# Fitting a minibinder to a flat, charge-rimmed face of a PF06252 family protein

How does a binder get hold of a surface that offers so little side chain? The middle of this site on a PF06252 family protein is a helical face rich in alanine and glycine, with isoleucine and methionine close by. Lysines and arginines lie around it, so a binder has to cover nonpolar surface while accommodating charges that prefer water.

The target sequence: MDKLHLGAVKRYHTLCSALRLTPEDREALLAPYGVTSSKDMETHDLVDLCGSLALELDKRTAGVSLDKLRKRVMAAIGAWLITEGRYSSVAIIKAIACRATGYRSFNKIPKERLRNLIGLFNNKSRDKAQAEQLKTLITTTTTNQLAN

The starting design, a 93-residue minibinder: SFEEEVERILANPDPRIASGLLFMAYAQAGEDGDDDNVKLARKGLRKVFNETPDPGLYELLKSAFKFFVEVVLPDDDNVDEEDEAFAERIRSQ

Co-folded model of the target and the binder:
């Protein structure tokens, strides 16, 4: 499997996630090519499919500037930081985004990666909230048992 | 519904968690292009900040909310008078 093919498979999965495609949607995308996995697609077909998905993402986000998307990503990372009891700054948030995506510059992170960051940090915030609710329940139950 | 979700978040006794979840909801609503839900999330955020009693949590929340009103909010669509009044109050602190 060559470098171009591996890159195309990776981008395909990034685009599918950015478009919020269900497993059923992904099966429908691959069915015309006679495969069940993007790894089994001819490289040319996969690159073309990635191009089509990128256009669809652009179409769905036509009313959202790249700058606005960046700021919404920063809000999602900021949300996670506040659940962790950590202070927010533009520098800290951009560093986190760069580490999470492997880009050296926040302004070079492509649109599909930016949309995936929102999902990633939303999941982190949701997981933290669930963990804190469980801690509160355990503490309240233990306190009530000791008082009784 | 999104409004019910916001109400559930506002019921959380920890303002740190409530704020984080509302910023999350704000980011998701903006990603979805749902202007009504963006407005609901902004309203919820104002409520959490205004109702936080703990001075220590206030400084943490102020850090996040100052970032929000200075960096994020100016480029939002459909910013109303309540949003601008809140932003001005945060900026003055």
């Amino acid at each position: 499997m060559d470098k171009l093919h591996l890159g195309a498979v990776k981008r395909y999965h990034t685009l599918c996630s950015a478009l919020r495609l269900t497993p059923e949607d992904r099966e429908a995308l691959l069915a015309p090519y006679g495969v069940t996995s993007s790894k089994d697609m001819e490289t040319h077909d996969l690159v073309d499919l990635c191009g089509s998905l990128a256009l669809e993402l652009d179409k769905r986000t036509a009313g959202v500037s790249l700058d606005k998307l960046r700021k919404r990503v920063m809000a999602a990372i900021g949300a996670w930081l506040i659940t962790e009891g950590r202070y927010s700054s533009v520098a800290i948030i951009k560093a986190i985004a760069c580490r999470a995506t492997g880009y050296r510059s926040f302004n070079k992170i492509p649109k599909e990666r930016l949309r995936n960051l929102i999902g990633l940090f939303n999941n982190k915030s949701r997981d933290k909230a669930q963990a804190e609710q469980l801690k509160t329940l355990i503490t309240t139950t233990t306190t009530n048992q000791l008082a009784n | 519904s999104f409004e019910e979700e916001v109400e559930r978040i506002l019921a959380n006794p920890d303002p740190r968690i409530a704020s984080g979840l509302l910023f999350m909801a704000y980011a998701q609503a903006g990603e979805d292009g749902d202007d009504d839900n963006v407005k609901l999330a902004r309203k919820g955020l104002r409520k959490v900040f205004n109702e936080t009693p703990d001075p220590g949590l206030y400084e943490l929340l102020k850090s996040a909310f100052k970032f929000f009103v200075e960096v994020v909010l100016p480029d939002d669509d459909n910013v109303d008078e309540e949003d601008e009044a809140f932003a001005e109050r945060i900026r003055s602190q």

All structures and outcomes here are computed predictions, and none has been checked by experiment. The binder meets the target mainly through its helices 2 and 4. Each step makes one or more swaps in the best design so far and is compared with it, and swaps carry forward only when the result ranks higher.

## Helix 4 and the target loop

Step 1 combines S63Y, F67A and V71E, and ranks far lower. In the starting design, binder Ser63 hydrogen-bonds to the backbone of target Ser88, binder Phe67 rests against target Met74, Val90 and Ile93, and binder Val71 meets target Lys71. The variant cannot be placed reliably, so its contacts are unknown. Crowding the loop, removing nonpolar bulk and adding a charge could each hurt, but this step cannot separate them.

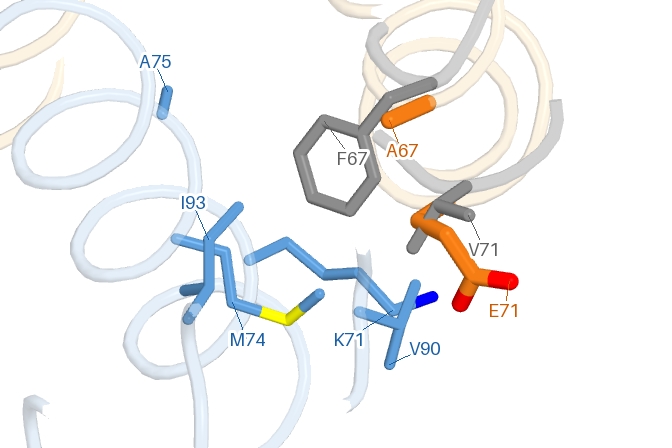
V71E and F67A beside target Lys71, Met74, Val90 and Ile93, with old side chains in gray, new ones in orange and target residues in blue. Dashes in these pictures mark polar contacts in a single prediction; a bond that most other predictions lack is treated as absent in the text.

Step 2, S63D alone, is predicted to bind worse. Serine's small hydroxyl can donate or accept a hydrogen bond at the backbone of target Ser88, whereas aspartate only accepts and is costly to pull out of water. That may explain the loss, though the variant's position is too uncertain to confirm it.

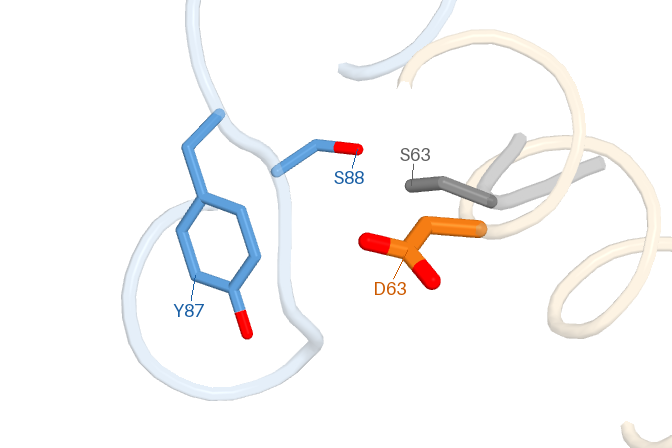
S63D next to target Tyr87 and Ser88.

With L60I in step 3, predicted binding is about the same, so leucine stays. Binder Leu60 lies against target Ile82 and the loop residues Gly85, Arg86 and Tyr87. Isoleucine, which branches closer to the backbone, keeps no consistent contact, while binder Glu31 gains a salt bridge to target Arg20. The loss and the gain may offset each other.

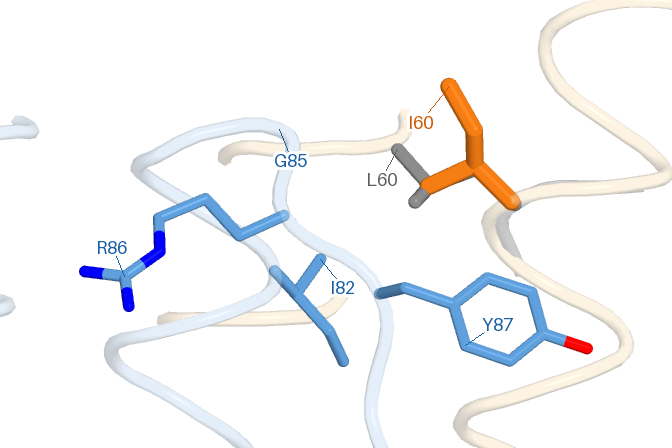
L60I with target Ile82, Gly85, Arg86 and Tyr87.

Step 4 makes A64L, which also ranks about level and is not kept. Binder Ala64 only grazes target Ile82 and Ser88, while leucine settles against target Gly78 and Ile82, and the bridge from binder Glu31 to target Arg20 appears again. There seems to be room for a larger side chain here, but filling it brings no predicted benefit.

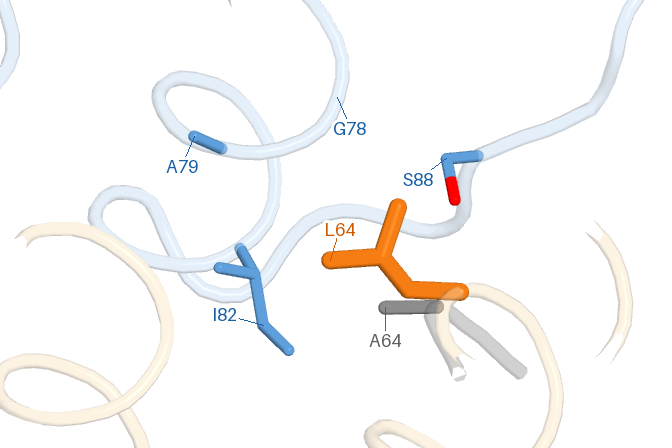
A64L among target Gly78, Ala79, Ile82 and Ser88.

## The edges of the interface

Step 5, with R16W, D75G and D76K, comes out far behind in the prediction. On helix 2, binder Arg16 touches target Ile82 and Thr83 and forms a salt bridge with target Glu132. In the binder loop after helix 4, Asp75 pairs with target Lys71, though it also sits near target Asp67, and Asp76 has no regular partner. No dependable arrangement emerges for the variant. The swaps remove the charges behind those bridges and make the loop more positive near target lysines, either of which could contribute.

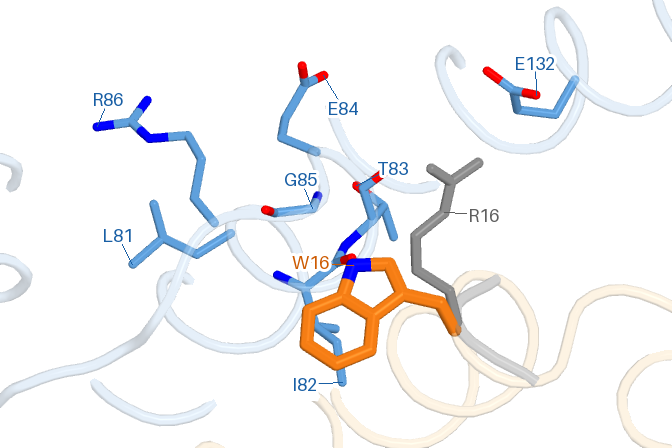
R16W, with the variant laid onto the earlier design's pose, near target Ile82, Thr83 and Glu132.

P74S, in step 6, ranks higher and becomes the best design so far. Neither proline nor serine makes a lasting target contact in this comparison, so contacts do not explain the gain. Position 74 sits at the end of binder helix 4, and replacing a proline, which has a constrained backbone and no amide hydrogen, may let that turn settle more comfortably.

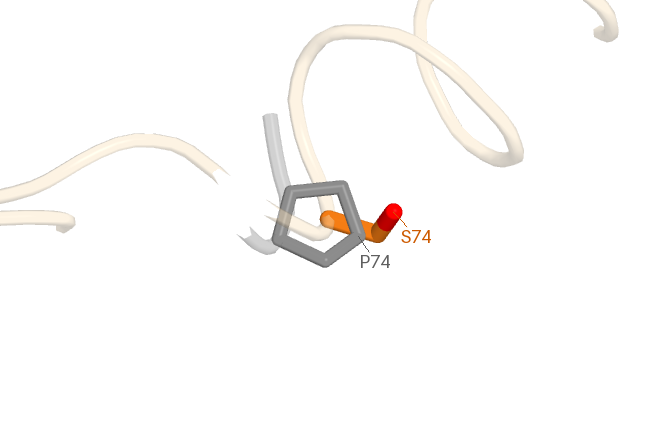
P74S on the binder, with no target residue close enough to be drawn.

## Along helix 2

Step 7 introduces M24R, and the result is expected to be a much weaker binder. Binder Met24 lies against target Asn122 and Arg126, and the arginine variant has no trustworthy placement. Repulsion from target Arg126 is a tempting explanation, but without a reliable structure it is only a guess about this particular sequence.

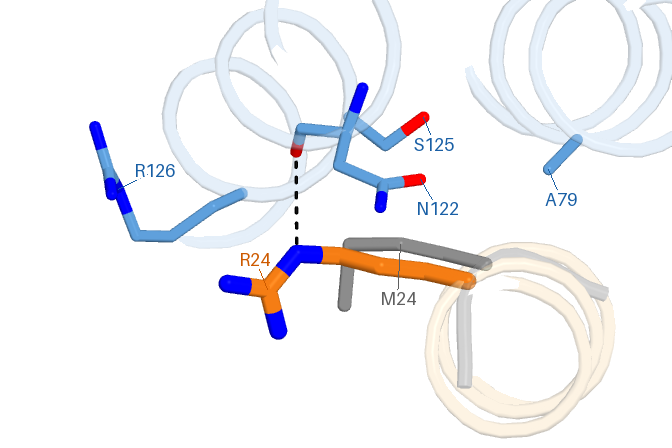
M24R near target Ala79, Asn122, Ser125 and Arg126.

Predicted binding is weaker in step 8, which joins R16A, G30N and V71A. Binder Ala16 still touches target Ile82, as arginine does, while Asn30 loses the glycine's faint contact with target Arg72. On helix 4, binder Val71 sits against target Lys71 and Met74, which alanine hardly reaches. Binder Glu31 also trades its salt bridge from target Arg115 to Arg72. Looser packing at position 71 is a plausible cause, though no swap is isolated.

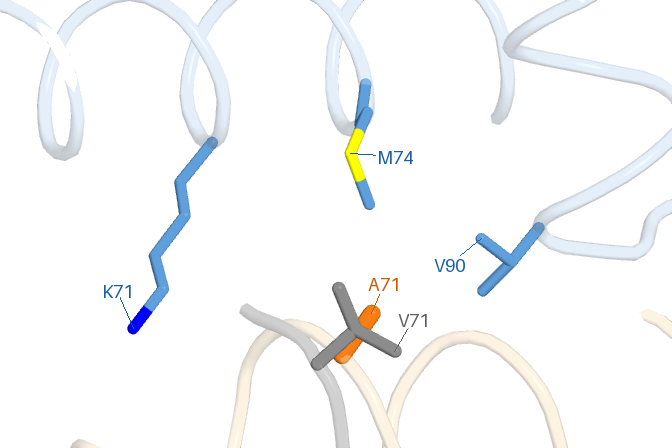
V71A beside target Lys71, Met74 and Val90.

Step 9 brings A27P, Q28R and D75N, and leaves the ranking essentially unchanged, so none is kept. Binder position 27 shifts its contact from target Ala76 to Arg72. Binder Gln28's hydrogen bond to target Asn122 gives way to an arginine close to the like charge of target Arg126, and binder Asn75 holds target Lys71 by a hydrogen bond in place of a salt bridge. Elsewhere, binder Glu31 again moves from target Arg115 to Arg72, and binder Leu61 reaches target Ile82. These exchanges may roughly cancel.

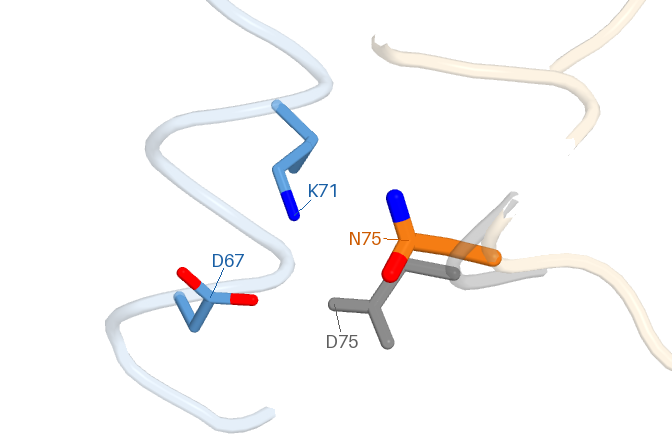
D75N with target Asp67 and Lys71.

In step 10, I17L comes out behind in the prediction. Binder Ile17 fits against target Thr83, Ala129 and Glu132, and leucine keeps the others but loses Ala129. The two side chains have the same atoms and similar greasiness, so the difference probably lies in shape: isoleucine's earlier branch seems to suit this spot.

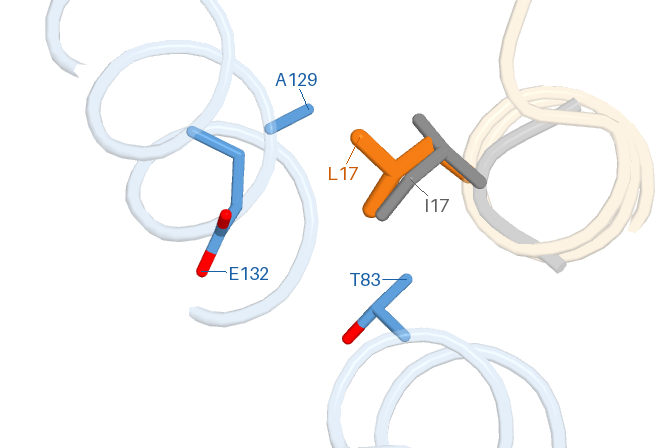
I17L among target Thr83, Ala129 and Glu132.

Step 11 combines S19T, M24R and A87E, and is predicted to bind better, so all three carry forward. With its extra methyl group, binder Thr19 makes real contact with target Ile82, which serine only brushes. Binder Arg24 keeps methionine's contact with target Asn122 but not with Arg126, and binder Glu87, on helix 5, has no stable target contact, like the alanine before it. Binder Leu60 and Leu61 also close onto target Ile82 and binder Glu31 onto target Arg72, while binder Val71 slips off target Lys71.

M24R alone ranks far lower, so its effect evidently depends on the surrounding sequence, and charge repulsion cannot be the whole story. Closer packing around target Ile82 may help, but the gain belongs to the three swaps together.

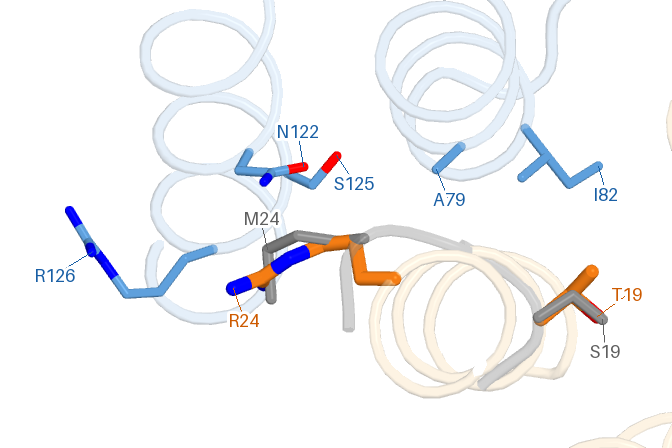
M24R and S19T with target Ala79, Ile82, Asn122 and Arg126.

## The nonpolar center and its neighboring loop

Step 12, made of L60M, S63T and V72F, ranks far lower. Beforehand, binder Leu60 covers target Ile82 and the adjoining loop, binder Ser63 touches target Tyr87 and bonds to the Ser88 backbone, and binder Val72 meets target Ala75. Each replacement is longer or bulkier, so crowding along helix 4 is possible, but the prediction yields no clear complex in which to check.

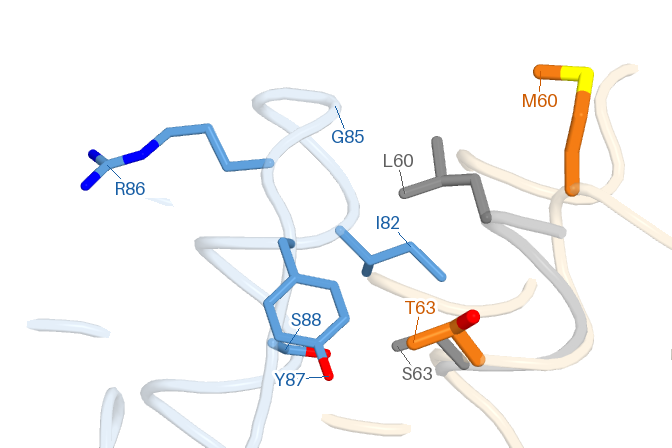
L60M and S63T alongside target Ile82 and the loop from Gly85 to Ser88.

V71K makes predicted binding much weaker in step 13. Binder Val71 leans on target Met74, and the lysine variant finds no convincing fit. A compact nonpolar group has become a long, positive one near target Lys71, so lost packing and repulsion are both reasonable suspects.

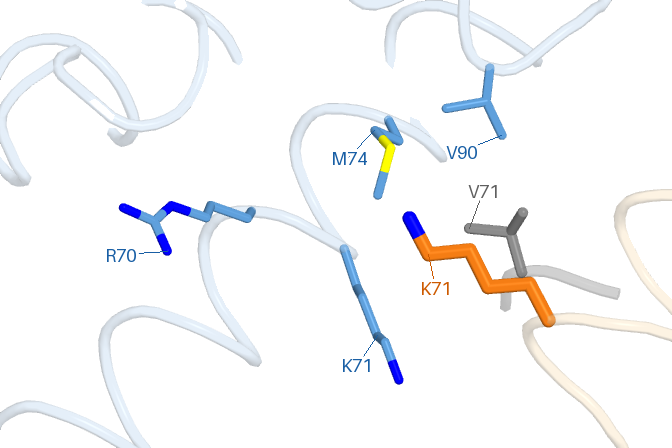
V71K, with the variant laid onto the earlier design's pose, near target Arg70, Lys71, Met74 and Val90.

Step 14 is S63F, which falls far behind in the prediction. Phenylalanine has no hydroxyl to offer the backbone of target Ser88, and it needs much more room beside target Tyr87. The new contacts are unresolved, but together with S63D, the result suggests that this position suits a small, neutral hydrogen-bonding group.

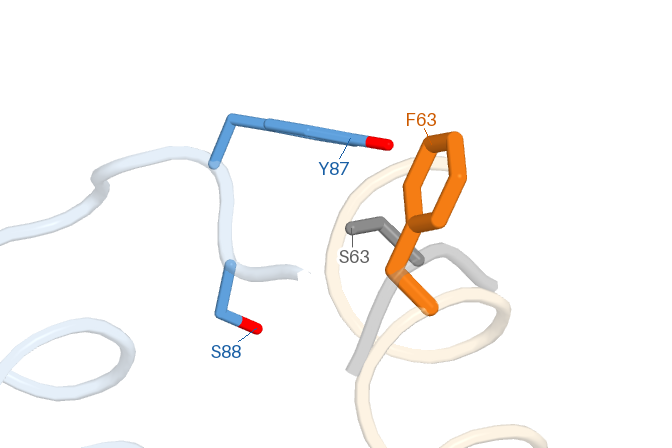
S63F beside target Tyr87 and Ser88.

Step 15 applies R16Q, G20N and R24A, and is predicted to bind far worse. In the best design so far, binder Arg16 touches target Ile82, binder Arg24 touches target Asn122, and binder Gly20 skims target Ala79, Ile82 and Thr83. Glycine lets helices approach closely, so asparagine might wedge them apart. With three swaps and no reliable structure, that remains a hypothesis.

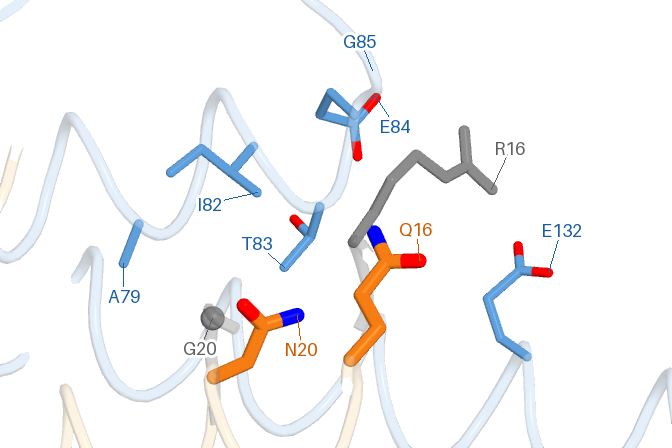
G20N and R16Q near target Ala79, Ile82, Thr83 and Glu132.

L60A, in step 16, is expected to give a much weaker binder. Alanine is probably too short to cover target Ile82 and the Gly85 to Tyr87 stretch as binder Leu60 does, and the variant's placement is uncertain. Since isoleucine is tolerated here even without consistent contacts, nonpolar bulk may matter more than any particular contact, perhaps by supporting the binder's own fold.

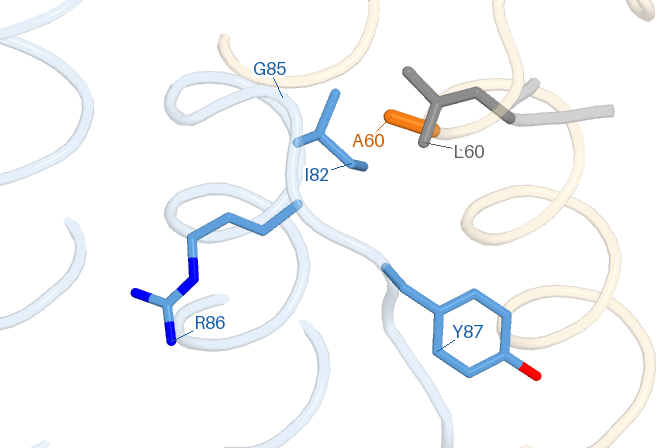
L60A with target Ile82, Gly85, Arg86 and Tyr87.

Step 17 makes F67L, which ranks far higher and is kept. Binder Phe67 touches target Met74, Ser88, Val90 and Ile93, whereas leucine retains Ile93 and picks up target Gly78. On helix 2, binder Phe23 and Tyr26 gain contact with target Ala75, and binder Arg24 with target Arg126. Meanwhile binder Leu60 and Leu61 leave target Ile82, and Leu60 also leaves target Tyr87. The smaller side chain may let the whole binder sit more snugly on the flat target helix, even though it reaches less of the target itself.

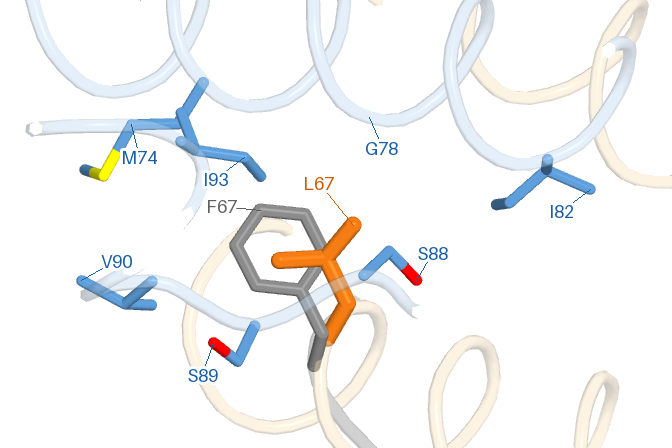
F67L among target Met74, Gly78, Ser88, Val90 and Ile93.

## The interface as a whole

The best design overall carries S19T, M24R, F67L, P74S and A87E. It ranks far above the starting design, and its interface is predicted with confidence.

Its sequence: SFEEEVERILANPDPRIATGLLFRAYAQAGEDGDDDNVKLARKGLRKVFNETPDPGLYELLKSAFKLFVEVVLSDDDNVDEEDEAFEERIRSQ

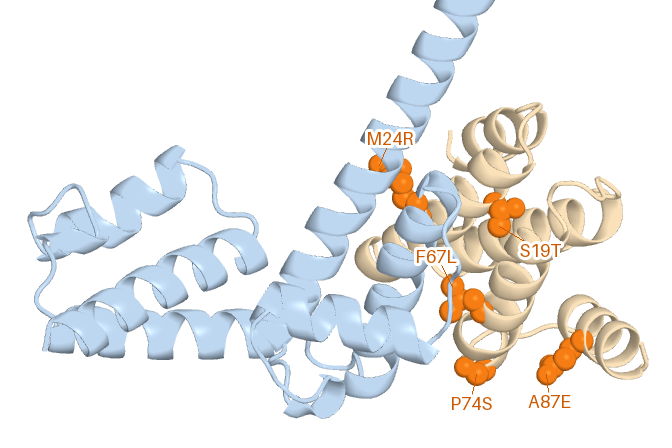
The whole final complex, with the target in pale blue, the binder in pale orange and side chains that differ from the start as orange spheres.

On binder helix 4, the predictions favor medium-sized nonpolar side chains. Leu67, against target Gly78 and Ile93, does much better than phenylalanine. Position 60 takes leucine or isoleucine, and Val71 lies against target Lys71, Met74 and Ala75. The polar exceptions are Ser63, which bonds to target Ser88, and Ser74, which is preferred over proline and hydrogen-bonds to target Lys71 in the final model.

On binder helix 2, they favor isoleucine over leucine at position 17, facing target Thr83, Ala129 and Glu132. The best design also covers target Ile82 with Thr19 and Phe23, and keeps glycine at position 20. Around the rim, its modelled salt bridges join binder Arg16 to target Glu132, binder Glu31 to target Arg72 and Arg115, and binder Asp77 to target Lys68, although no step tests these alone.

The predictions argue against aspartate or an aromatic ring at binder position 63, alanine at 60, lysine at 71, and arginine at 24 without its accompanying swaps. What they favor for this target is a close-fitting nonpolar center of moderate bulk, a small hydroxyl at the loop, and polar partners around the edge.